Substitutions in a nanobody designed against a BolA family transcriptional regulator

The target was a BolA family transcriptional regulator from Pseudomonadota, and the sequence used may represent one domain of the protein. The site was a mostly helical surface, bordered by loops, where hydrophobic and small residues lay beside charged ones. The binder was a nanobody (VHH) of 119 residues. All structures, and all gains, losses and ties reported here, were computed rather than measured.

Target sequence: MESNKIEQIIKDGITNCSVKVVDDGFGHYEAEVISDIFKDIGTLDRHKMVFATLGSLVGNEIHALSLKTYTEDEHSN

Starting nanobody sequence: EVQLVESGGGVVQPGGSLRLSCAASGSVSSDNLMAWYRQAPGKQRELVALILNDGRTQSADSVKGRFTISRVNAKDTVYLQMNSLRPEDTALYYCYMLQMDGDEADQYWGQGTLVTVSS

This is the structural model for those sequences.
């Protein structure tokens, strides 16, 4: 699955976010998601929210997904 | 293993309301996300609303103001109150649970409950 399609799916599910996805060509992806919606939300809950945007794609077209999640402040520092 | 059982689907006129329920059973952890997805014929399955264990929610823009997700953790049950229904809300609605096992996500899906909005 193309990384830019994964980026768009996450963007559609997380309001006002910046998303960057890279892949190794074998269904292994790393996604960086930046959104202030993550304020006061712990990392585990943030990752659940991102996984929820992808739904059934995880485990089918996405074999492994590594996540980095930030607010704007966390990412700028 | 977690099983999800949806109920509450049916046929309703535009402007009407329905309430969907989904009960989770099995090895439900105390730290999960529950959500509703929907899939209309010929469309991709889309996230409708999610709810975290602490009650925080997020909804798709297409349903904000009309749909409300809620949960009762003591019953491991999630609800979707759907108001002001439109024909475009017609879809098979799926209950979804995500439980984290370390950095890995375990995902569970219900079989779906059909909502038809038609005059």
């Amino acid at each position: 699955m193309e990384s830019n399609k994964i980026e768009q799916i996450i963007k559609d599910g997380i309001t006002n976010c910046s998303v960057k996805v890279v892949d190794d060509g074998f269904g292994h992806y790393e996604a960086e998601v930046i959104s202030d919606i993550f304020k006061d939300i712990g990392t585990l809950d943030r990752h659940k929210m991102v996984f929820a945007t992808l739904g059934s794609l995880v485990g089918n077209e996405i074999h492994a997904l590594s996540l980095k999640t930030y607010t704007e402040d966390e990412h700028s520092n | 293993e977690v099983q999800l059982v949806e109920s509450g689907g049916g046929v309703v006129q535009p402007g009407g309301s329905l309430r969907l329920s989904c009960a989770a059973s099995g090895s439900v952890s105390s730290d999960n996300l529950m959500a509703w997805y929907r899939q209309a014929p010929g469309k991709q399955r889309e996230l409708v609303a999610l709810i975290l264990n602490d009650g925080r929610t997020q909804s798709a823009d297409s349903v904000k103001g009309r749909f409300t997700i809620s949960r009762v953790n003591a019953k491991d049950t999630v609800y979707l109150q759907m108001n002001s229904l439109r024909p475009e809300d017609t879809a098979l609605y799926y209950c979804y649970m995500l439980q984290m096992d370390g950095d890995e996500a375990d995902q569970y899906w219900g079989q779906g409950t059909l909502v038809t909005v038609s005059s």

Residues were numbered sequentially along each chain, without an antibody numbering scheme. In the starting model, binder Leu33 in CDR1 lay against target Lys48, Met49 and Ala52, and binder Asp31 formed a salt bridge with that lysine. From CDR2, Leu50 and Leu52 met target Met49, while Arg56 and Gln58 reached target Ile41 and Ile37, respectively. From CDR3, Tyr96 touched target Ala52, and Leu98 and Met100 flanked target Lys48. Framework Tyr37 hydrogen-bonded to the backbone of target Ala52 and Gly55. Each round changed the best design so far, termed the template, and was compared with it.

In round 1, the binder bearing p.Leu52Thr was predicted to underperform the template. Leu52 in CDR2 had rested against target Ile41, Asp45 and Met49, and with threonine the binder could not be placed with confidence. The shorter, more polar side chain probably covered this largely hydrophobic patch less well. The change was discarded.

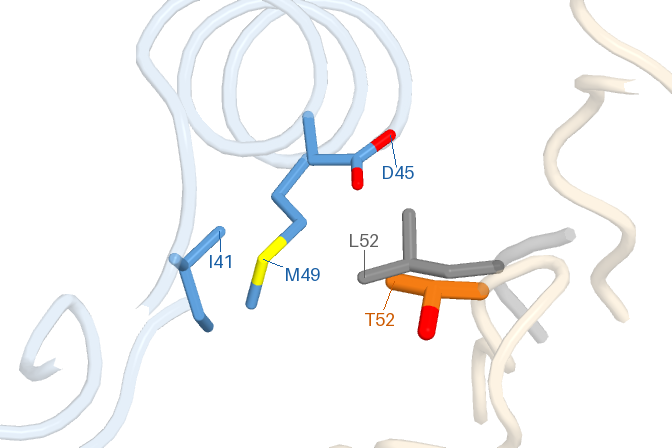
Close-up of p.Leu52Thr with target Ile41, Asp45 and Met49, showing the old side chain in gray, the new one in orange and target residues in blue. These views use one predicted model apiece and draw its polar contacts as dashes; only those that persist from model to model count as bonds in the text.

Round 2 introduced p.Leu52Met, and the result was a predicted decline in binding. Leucine's contacts with target Ile41, Asp45 and Met49 again gave way to an uncertain binding mode. Methionine is hydrophobic but unbranched and more flexible, which suggested that the patch required leucine's shape as well as its nonpolar character. Leucine was retained.

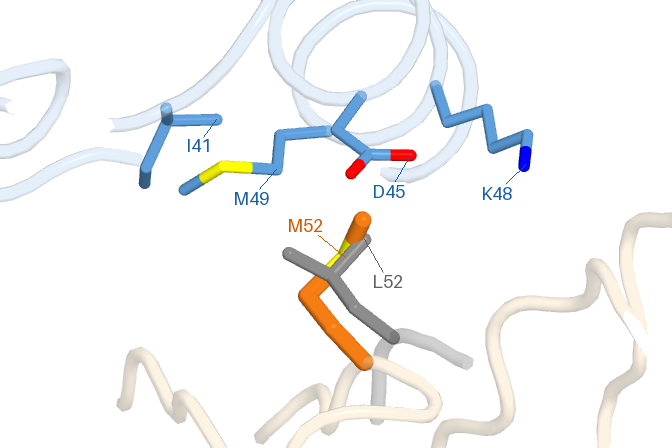
Close-up of p.Leu52Met with target Ile41, Asp45, Lys48 and Met49.

Carrying p.Thr57Ser in round 3, the nanobody was predicted to be a stronger binder than the template. Neither residue at this CDR2 position made lasting contact with the target. Elsewhere, binder Gln107 gained a hydrogen bond to the backbone of target Gly55, while binder Tyr37 lost its packing against that glycine. Removing a methyl group may have let the binder settle differently, but no local contact explained the gain. This variant became the template.

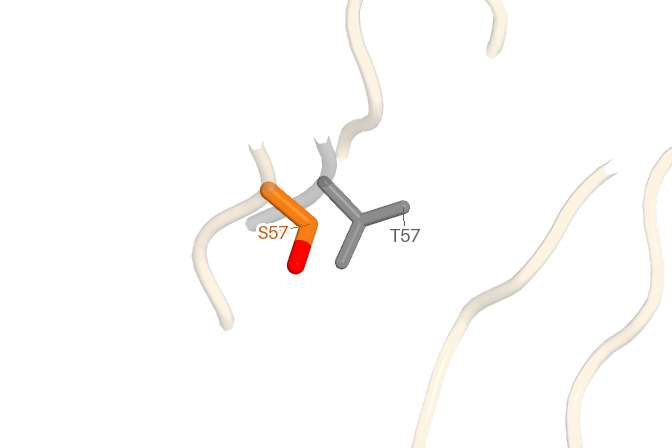
Close-up of p.Thr57Ser, with no target residue near enough to be drawn.

In round 4, binding was evaluated for p.Leu52Trp with p.Gln58Met, which together greatly hurt predicted binding. In the template, Gln58 of CDR2 hydrogen-bonded to the backbone of target Gly13 and Thr15 and lay against target Ile37. Methionine cannot reproduce those bonds, and tryptophan may have been too bulky for the patch under Leu52. No reliable complex emerged, the two effects could not be separated, and both changes were dropped.

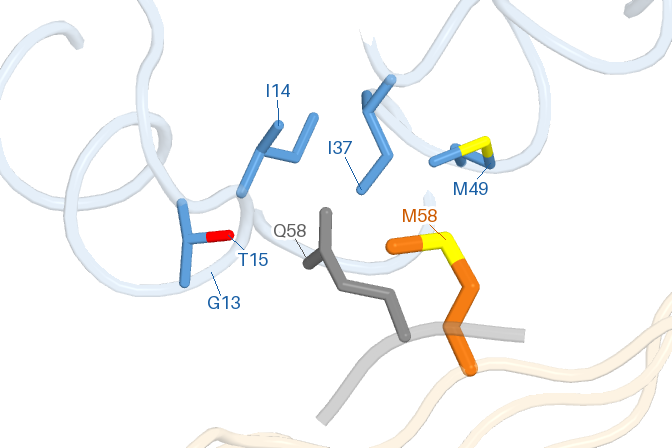
Close-up of p.Gln58Met with target Gly13, Ile14, Thr15, Ile37 and Met49.

For p.Asp31Ser, p.Leu33Phe, p.Leu52Asn and p.Ser57Glu in round 5, predicted binding was sharply down. Serine removed the charge that paired with target Lys48, though also a possible repulsion from target Asp45. Phenylalanine enlarged the side chain facing target Lys48, Met49 and Ala52, asparagine made position 52 polar, and glutamate added charge at a position outside the interface. The binder's placement became uncertain, no single change could be blamed, and the template was kept.

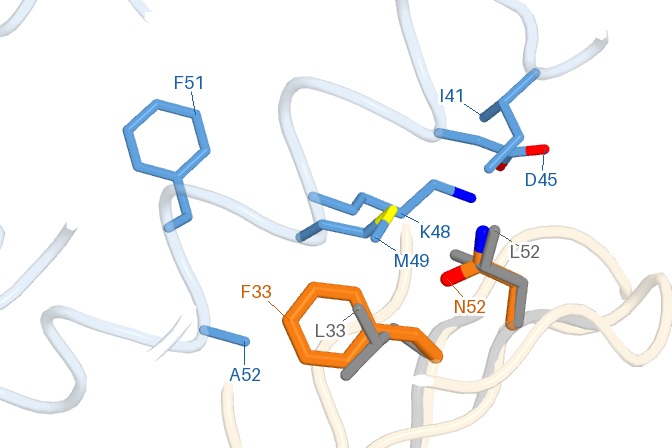
Close-up of p.Leu33Phe and p.Leu52Asn, with the variant laid onto the earlier design's pose, beside target Ile41, Asp45, Lys48, Met49, Phe51 and Ala52.

In round 6, the binder was altered by p.Leu50Tyr and p.Leu98Ile, and its modelled grip on the target loosened. Tyr50 preserved leucine's contact with target Met49, and Ile98 kept target Lys48 while also reaching target Phe51. However, binder Gln58 and Gln107 lost their hydrogen bonds to the backbone of target Gly13 and Gly55, respectively. The larger ring or the altered branching may have shifted the binder enough to outweigh the added contact. Neither change was retained.

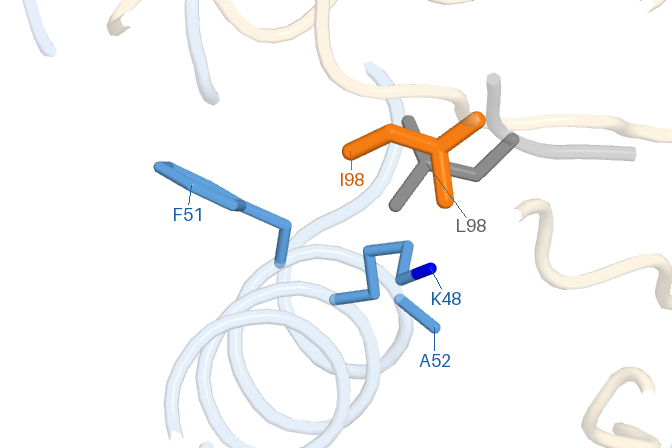
Close-up of p.Leu98Ile with target Lys48, Phe51 and Ala52.

The round 7 binder, bearing p.Asn32Ala, p.Leu33Ile, p.Arg56Lys and p.Leu98Thr, was predicted to underperform the template by a wide margin. Asn32 had only grazed target Lys48, but Leu33 and Leu98 had both lain against it. Arg56 had covered target Ile41 and hydrogen-bonded to the backbone of target Lys39. Lysine keeps the charge without arginine's flat, multiple-donor head, and isoleucine and threonine branch closer to the backbone than leucine does. Any of these differences might have accounted for the lack of a dependable complex, and the set was discarded.

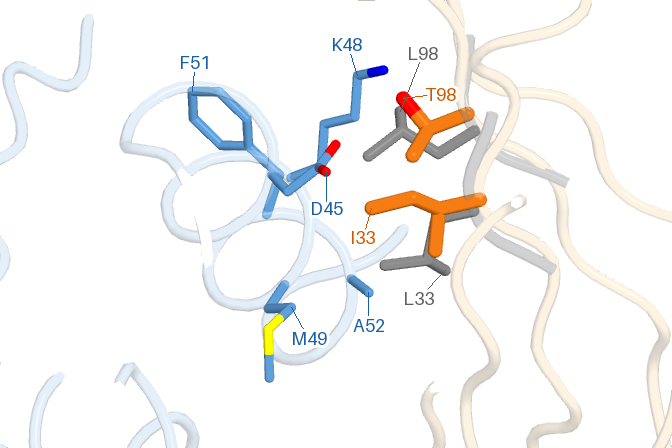
Close-up of p.Leu33Ile and p.Leu98Thr with target Asp45, Lys48, Met49, Phe51 and Ala52.

Round 8 introduced p.Gln58Ala and p.Gly102Glu, giving a predicted improvement in binding. Alanine gave up the hydrogen bonds to target Gly13 and Thr15 and only brushed target Ile37 and Met49. Position 102 in CDR3 had no persistent contact before or after, but nearby Met100 gained one with target His47. The glutamine's bonds were therefore dispensable in this combination. A smaller residue at 58 or a less flexible CDR3 might have helped, although neither was tested alone. Both changes entered the template.

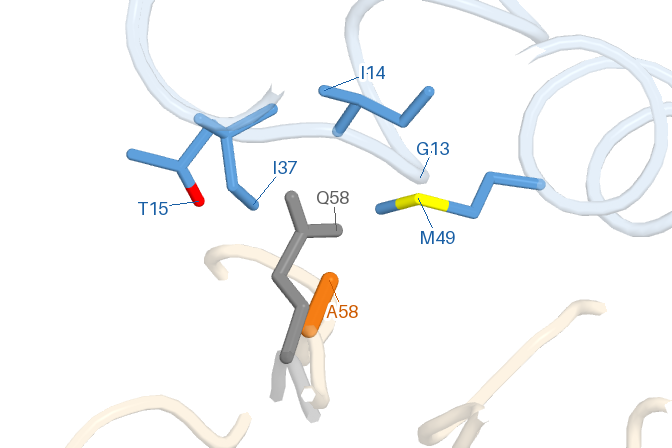
Close-up of p.Gln58Ala with target Gly13, Ile14, Thr15, Ile37 and Met49.

Carrying p.Asp31Ser, p.Leu50Ser, p.Leu52Phe and p.Asp101Tyr in round 9, the nanobody was predicted to be a much weaker binder than the template. The salt bridge to target Lys48 was no longer possible, and both CDR2 leucines over target Met49 were replaced, one by a small polar residue and one by a rigid ring. Asp101 had made only glancing contact with target Leu44. Disrupted packing around the methionine was a plausible cause, but the modelled complex was too uncertain to confirm it. The template was unchanged.

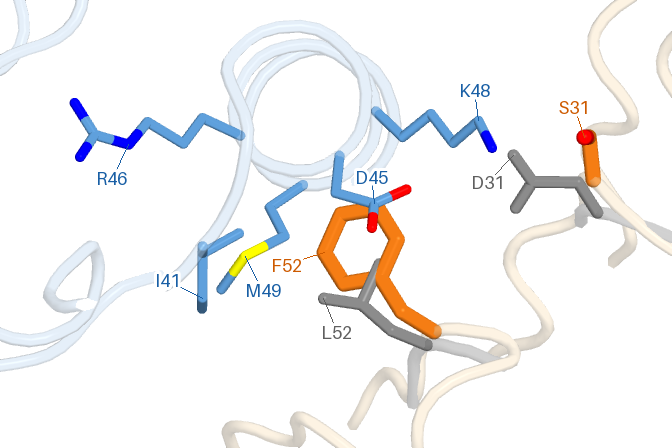
Close-up of p.Leu52Phe and p.Asp31Ser, with the variant laid onto the earlier design's pose, beside target Ile41, Asp45, Arg46, Lys48 and Met49.

In round 10, binding was evaluated for p.Asp54Ser, p.Gln99Val, p.Asp101Thr and p.Glu104Thr, which together helped predicted binding. Position 54 in CDR2 and positions 99 and 104 in CDR3 had no regular contact with the target in either form, and Thr101 skimmed target Leu44 as aspartate had. Elsewhere, binder Leu52 gained contact with target Lys48, and framework Trp109 with target Ser56. Removing three acidic side chains may have eased repulsion from a surface bearing target Asp40 and Asp45, though altered loop shape was also possible. All four changes were carried forward, with none individually credited.

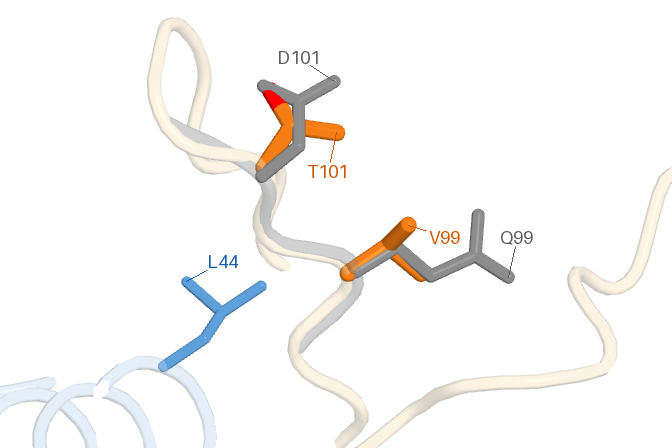
Close-up of p.Asp101Thr and p.Gln99Val with target Leu44.

For p.Tyr96Phe in round 11, predicted binding was down. Tyr96 in CDR3 had lain against target Ala52 and Gly55, whereas phenylalanine reached only the alanine. Binder Leu52 also lost target Lys48, and binder Leu98 and Gln107 both lost target Phe51. Because only a hydroxyl group was removed, the full tyrosine side chain appeared to help seat the binder against these small residues, although no hydrogen bond from it to the target was seen. Tyrosine was retained.

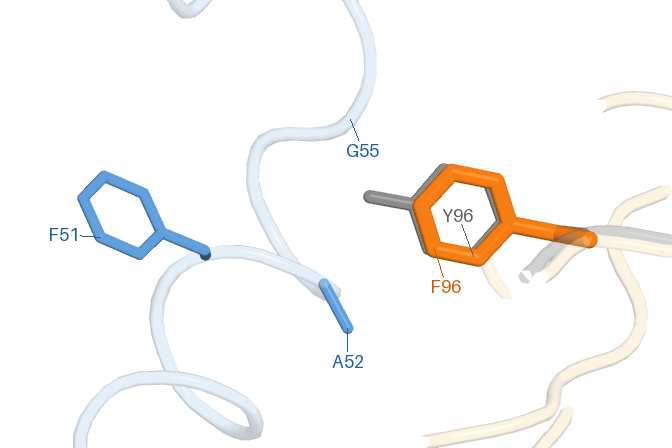
Close-up of p.Tyr96Phe with target Phe51, Ala52 and Gly55.

In round 12, the binder was altered by p.Asp106Thr, and its modelled grip stayed about as it was. Neither side chain at this CDR3 position engaged the target consistently, so the lost charge probably had little bearing on the interface. The change was not adopted.

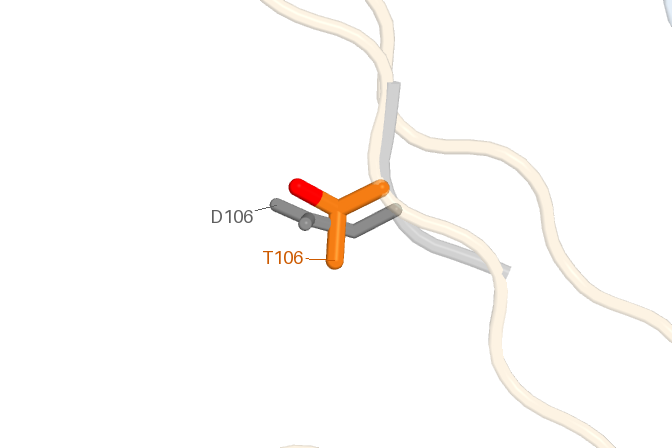
Close-up of p.Asp106Thr, with no target residue near enough to be drawn.

The round 13 binder, bearing p.Asn53Thr, was predicted to perform like the template. Although next to Leu52 in CDR2, this position held no stable contact with either residue, and exchanging one small polar side chain for another seemed to be tolerated. Asparagine stayed in the template.

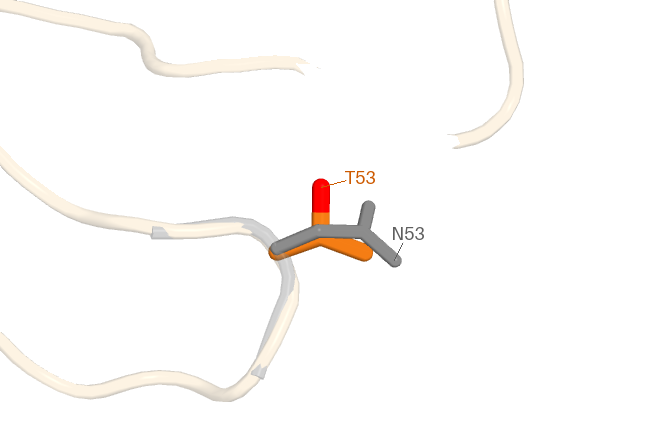
Close-up of p.Asn53Thr, with no target residue near enough to be drawn.

Round 14 introduced p.Arg56Tyr, p.Ser59Asp, p.Leu98Arg and p.Glu102Arg, and the result was a steep predicted decline in binding. Arg56 had covered target Ile41 and hydrogen-bonded to the backbone of target Ile37 and Lys39, an arrangement tyrosine was unlikely to match. Leu98 had rested on target Lys48 and Phe51, where arginine would bring like charges together. Ser59 had lightly touched target Gly13 and Thr15, and Glu102 target Leu44. With no trustworthy placement of the variant, these explanations remained tentative, and the set was rejected.

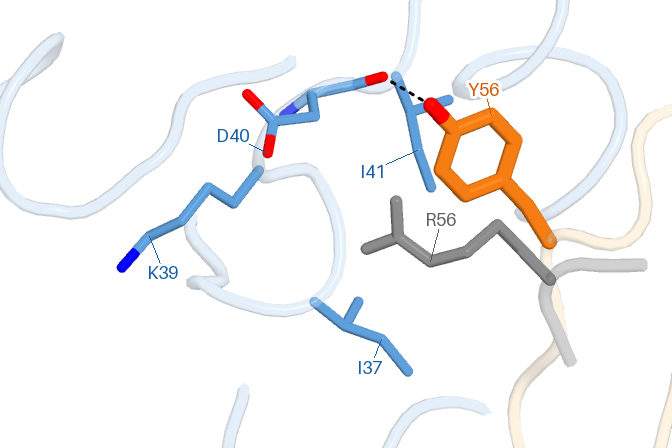
Close-up of p.Arg56Tyr with target Ile37, Lys39, Asp40 and Ile41.

Carrying p.Leu52Lys and p.Tyr96Ile in round 15, the nanobody was predicted to be a far weaker binder than the template. Leu52 had by then spanned target Ile41, Asp45, Lys48 and Met49. Lysine could in principle pair with the aspartate, but it would also put charge beside another lysine and two hydrophobic residues. Isoleucine lacked the ring and hydroxyl that had extended over target Ala52 and Gly55. The binding mode was unresolved, and neither change was kept.

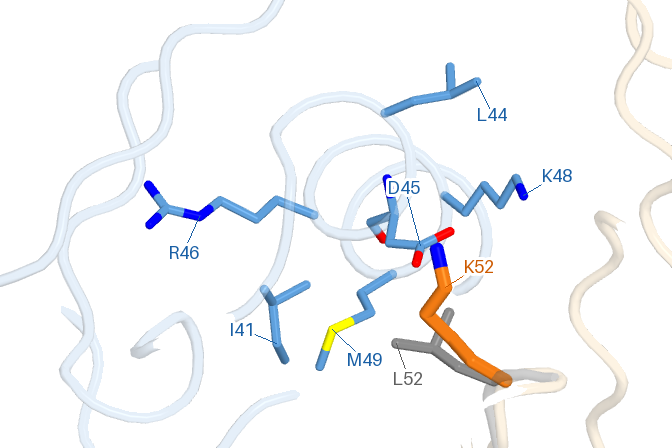
Close-up of p.Leu52Lys, with the variant laid onto the earlier design's pose, beside target Ile41, Leu44, Asp45, Arg46, Lys48 and Met49.

In round 16, binding was evaluated for p.Leu33His, p.Leu50Phe, p.Tyr96Arg and p.Leu98Phe, which together severely hurt predicted binding. The original residues had jointly covered target Lys48, Met49, Phe51, Ala52 and Gly55. Three rings in place of leucines, with a charged residue in place of tyrosine, probably fitted this helical face poorly. The variant could not be positioned reliably, individual effects were unknown, and the template was retained.

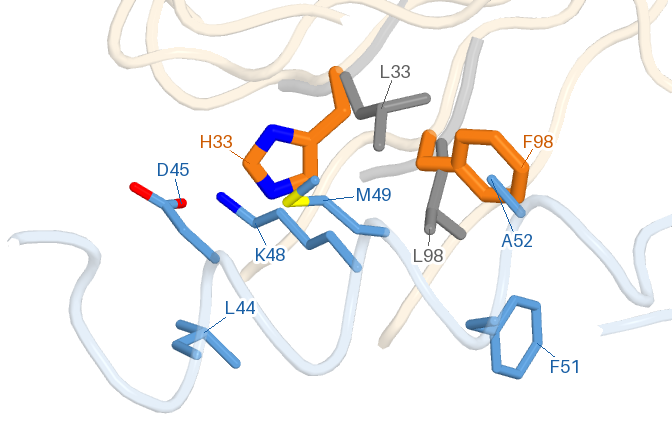
Close-up of p.Leu33His and p.Leu98Phe, with the variant laid onto the earlier design's pose, beside target Leu44, Asp45, Lys48, Met49, Phe51 and Ala52.

For p.Asp103Thr in round 17, predicted binding was flat. This CDR3 position had no sustained target contact as aspartate or threonine. As in round 12, removing a single negative charge away from the interface brought no evident benefit, and the change was not adopted.

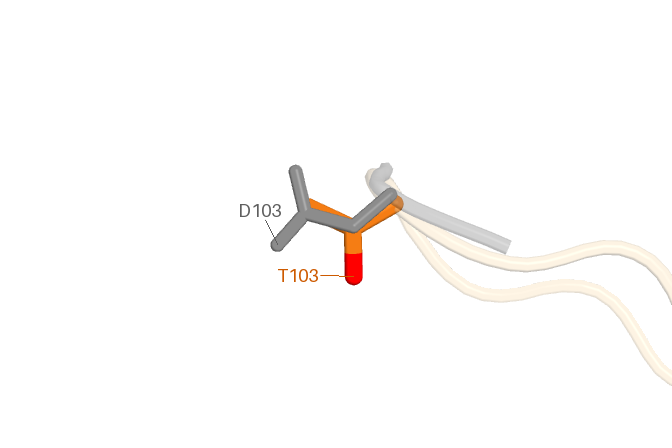
Close-up of p.Asp103Thr, with no target residue near enough to be drawn.

The best design overall was that of round 10, carrying p.Asp54Ser, p.Thr57Ser, p.Gln58Ala, p.Gln99Val, p.Asp101Thr, p.Gly102Glu and p.Glu104Thr. It was predicted to bind far better than the starting nanobody, and its modelled interface was of moderate confidence.

Final nanobody sequence: EVQLVESGGGVVQPGGSLRLSCAASGSVSSDNLMAWYRQAPGKQRELVALILNSGRSASADSVKGRFTISRVNAKDTVYLQMNSLRPEDTALYYCYMLVMTEDTADQYWGQGTLVTVSS

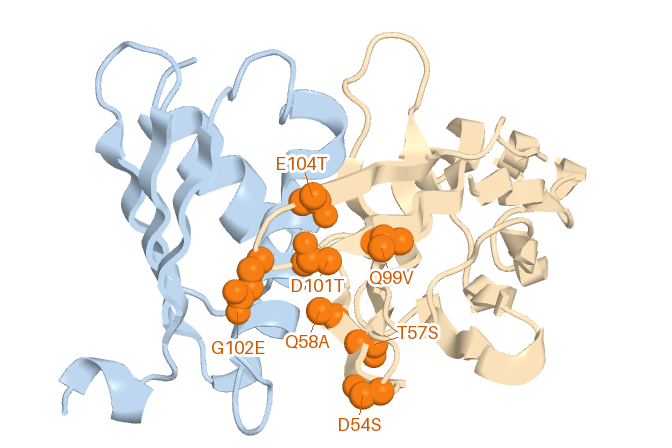
The whole final complex, with the target in pale blue, the binder in pale orange and side chains differing from the start as orange spheres.

Taken together, the predictions favored preserving a largely hydrophobic binder face over the target surface from Ile41 to Gly55. Single changes supported leucine at binder position 52, against target Ile41, Asp45, Lys48 and Met49, and tyrosine at 96, against target Ala52 and Gly55. Leucines at 33, 50 and 98 covered target Lys48, Met49, Phe51 and Ala52 between them. Asp31 supplied the salt bridge to target Lys48, and Arg56 bonded to the backbone of target Ile37 and Lys39. Support for these five residues came from their contacts and from combined changes only. Binder Tyr37 and Gln107 added hydrogen bonds to the target backbone at Gly55, and Met100 lay against target Leu44, His47, Lys48 and Phe51, but none of these was varied.

The predicted gains came from the margins of this face and from loop positions outside it: serine at 57, alanine at 58 together with glutamate at 102, and uncharged residues at 54, 99, 101 and 104 as a group. The predictions argued against aromatic, polar or charged replacements for the central leucines, and against assuming that conservative exchanges were safe, since even p.Leu52Met and p.Tyr96Phe lowered predicted binding.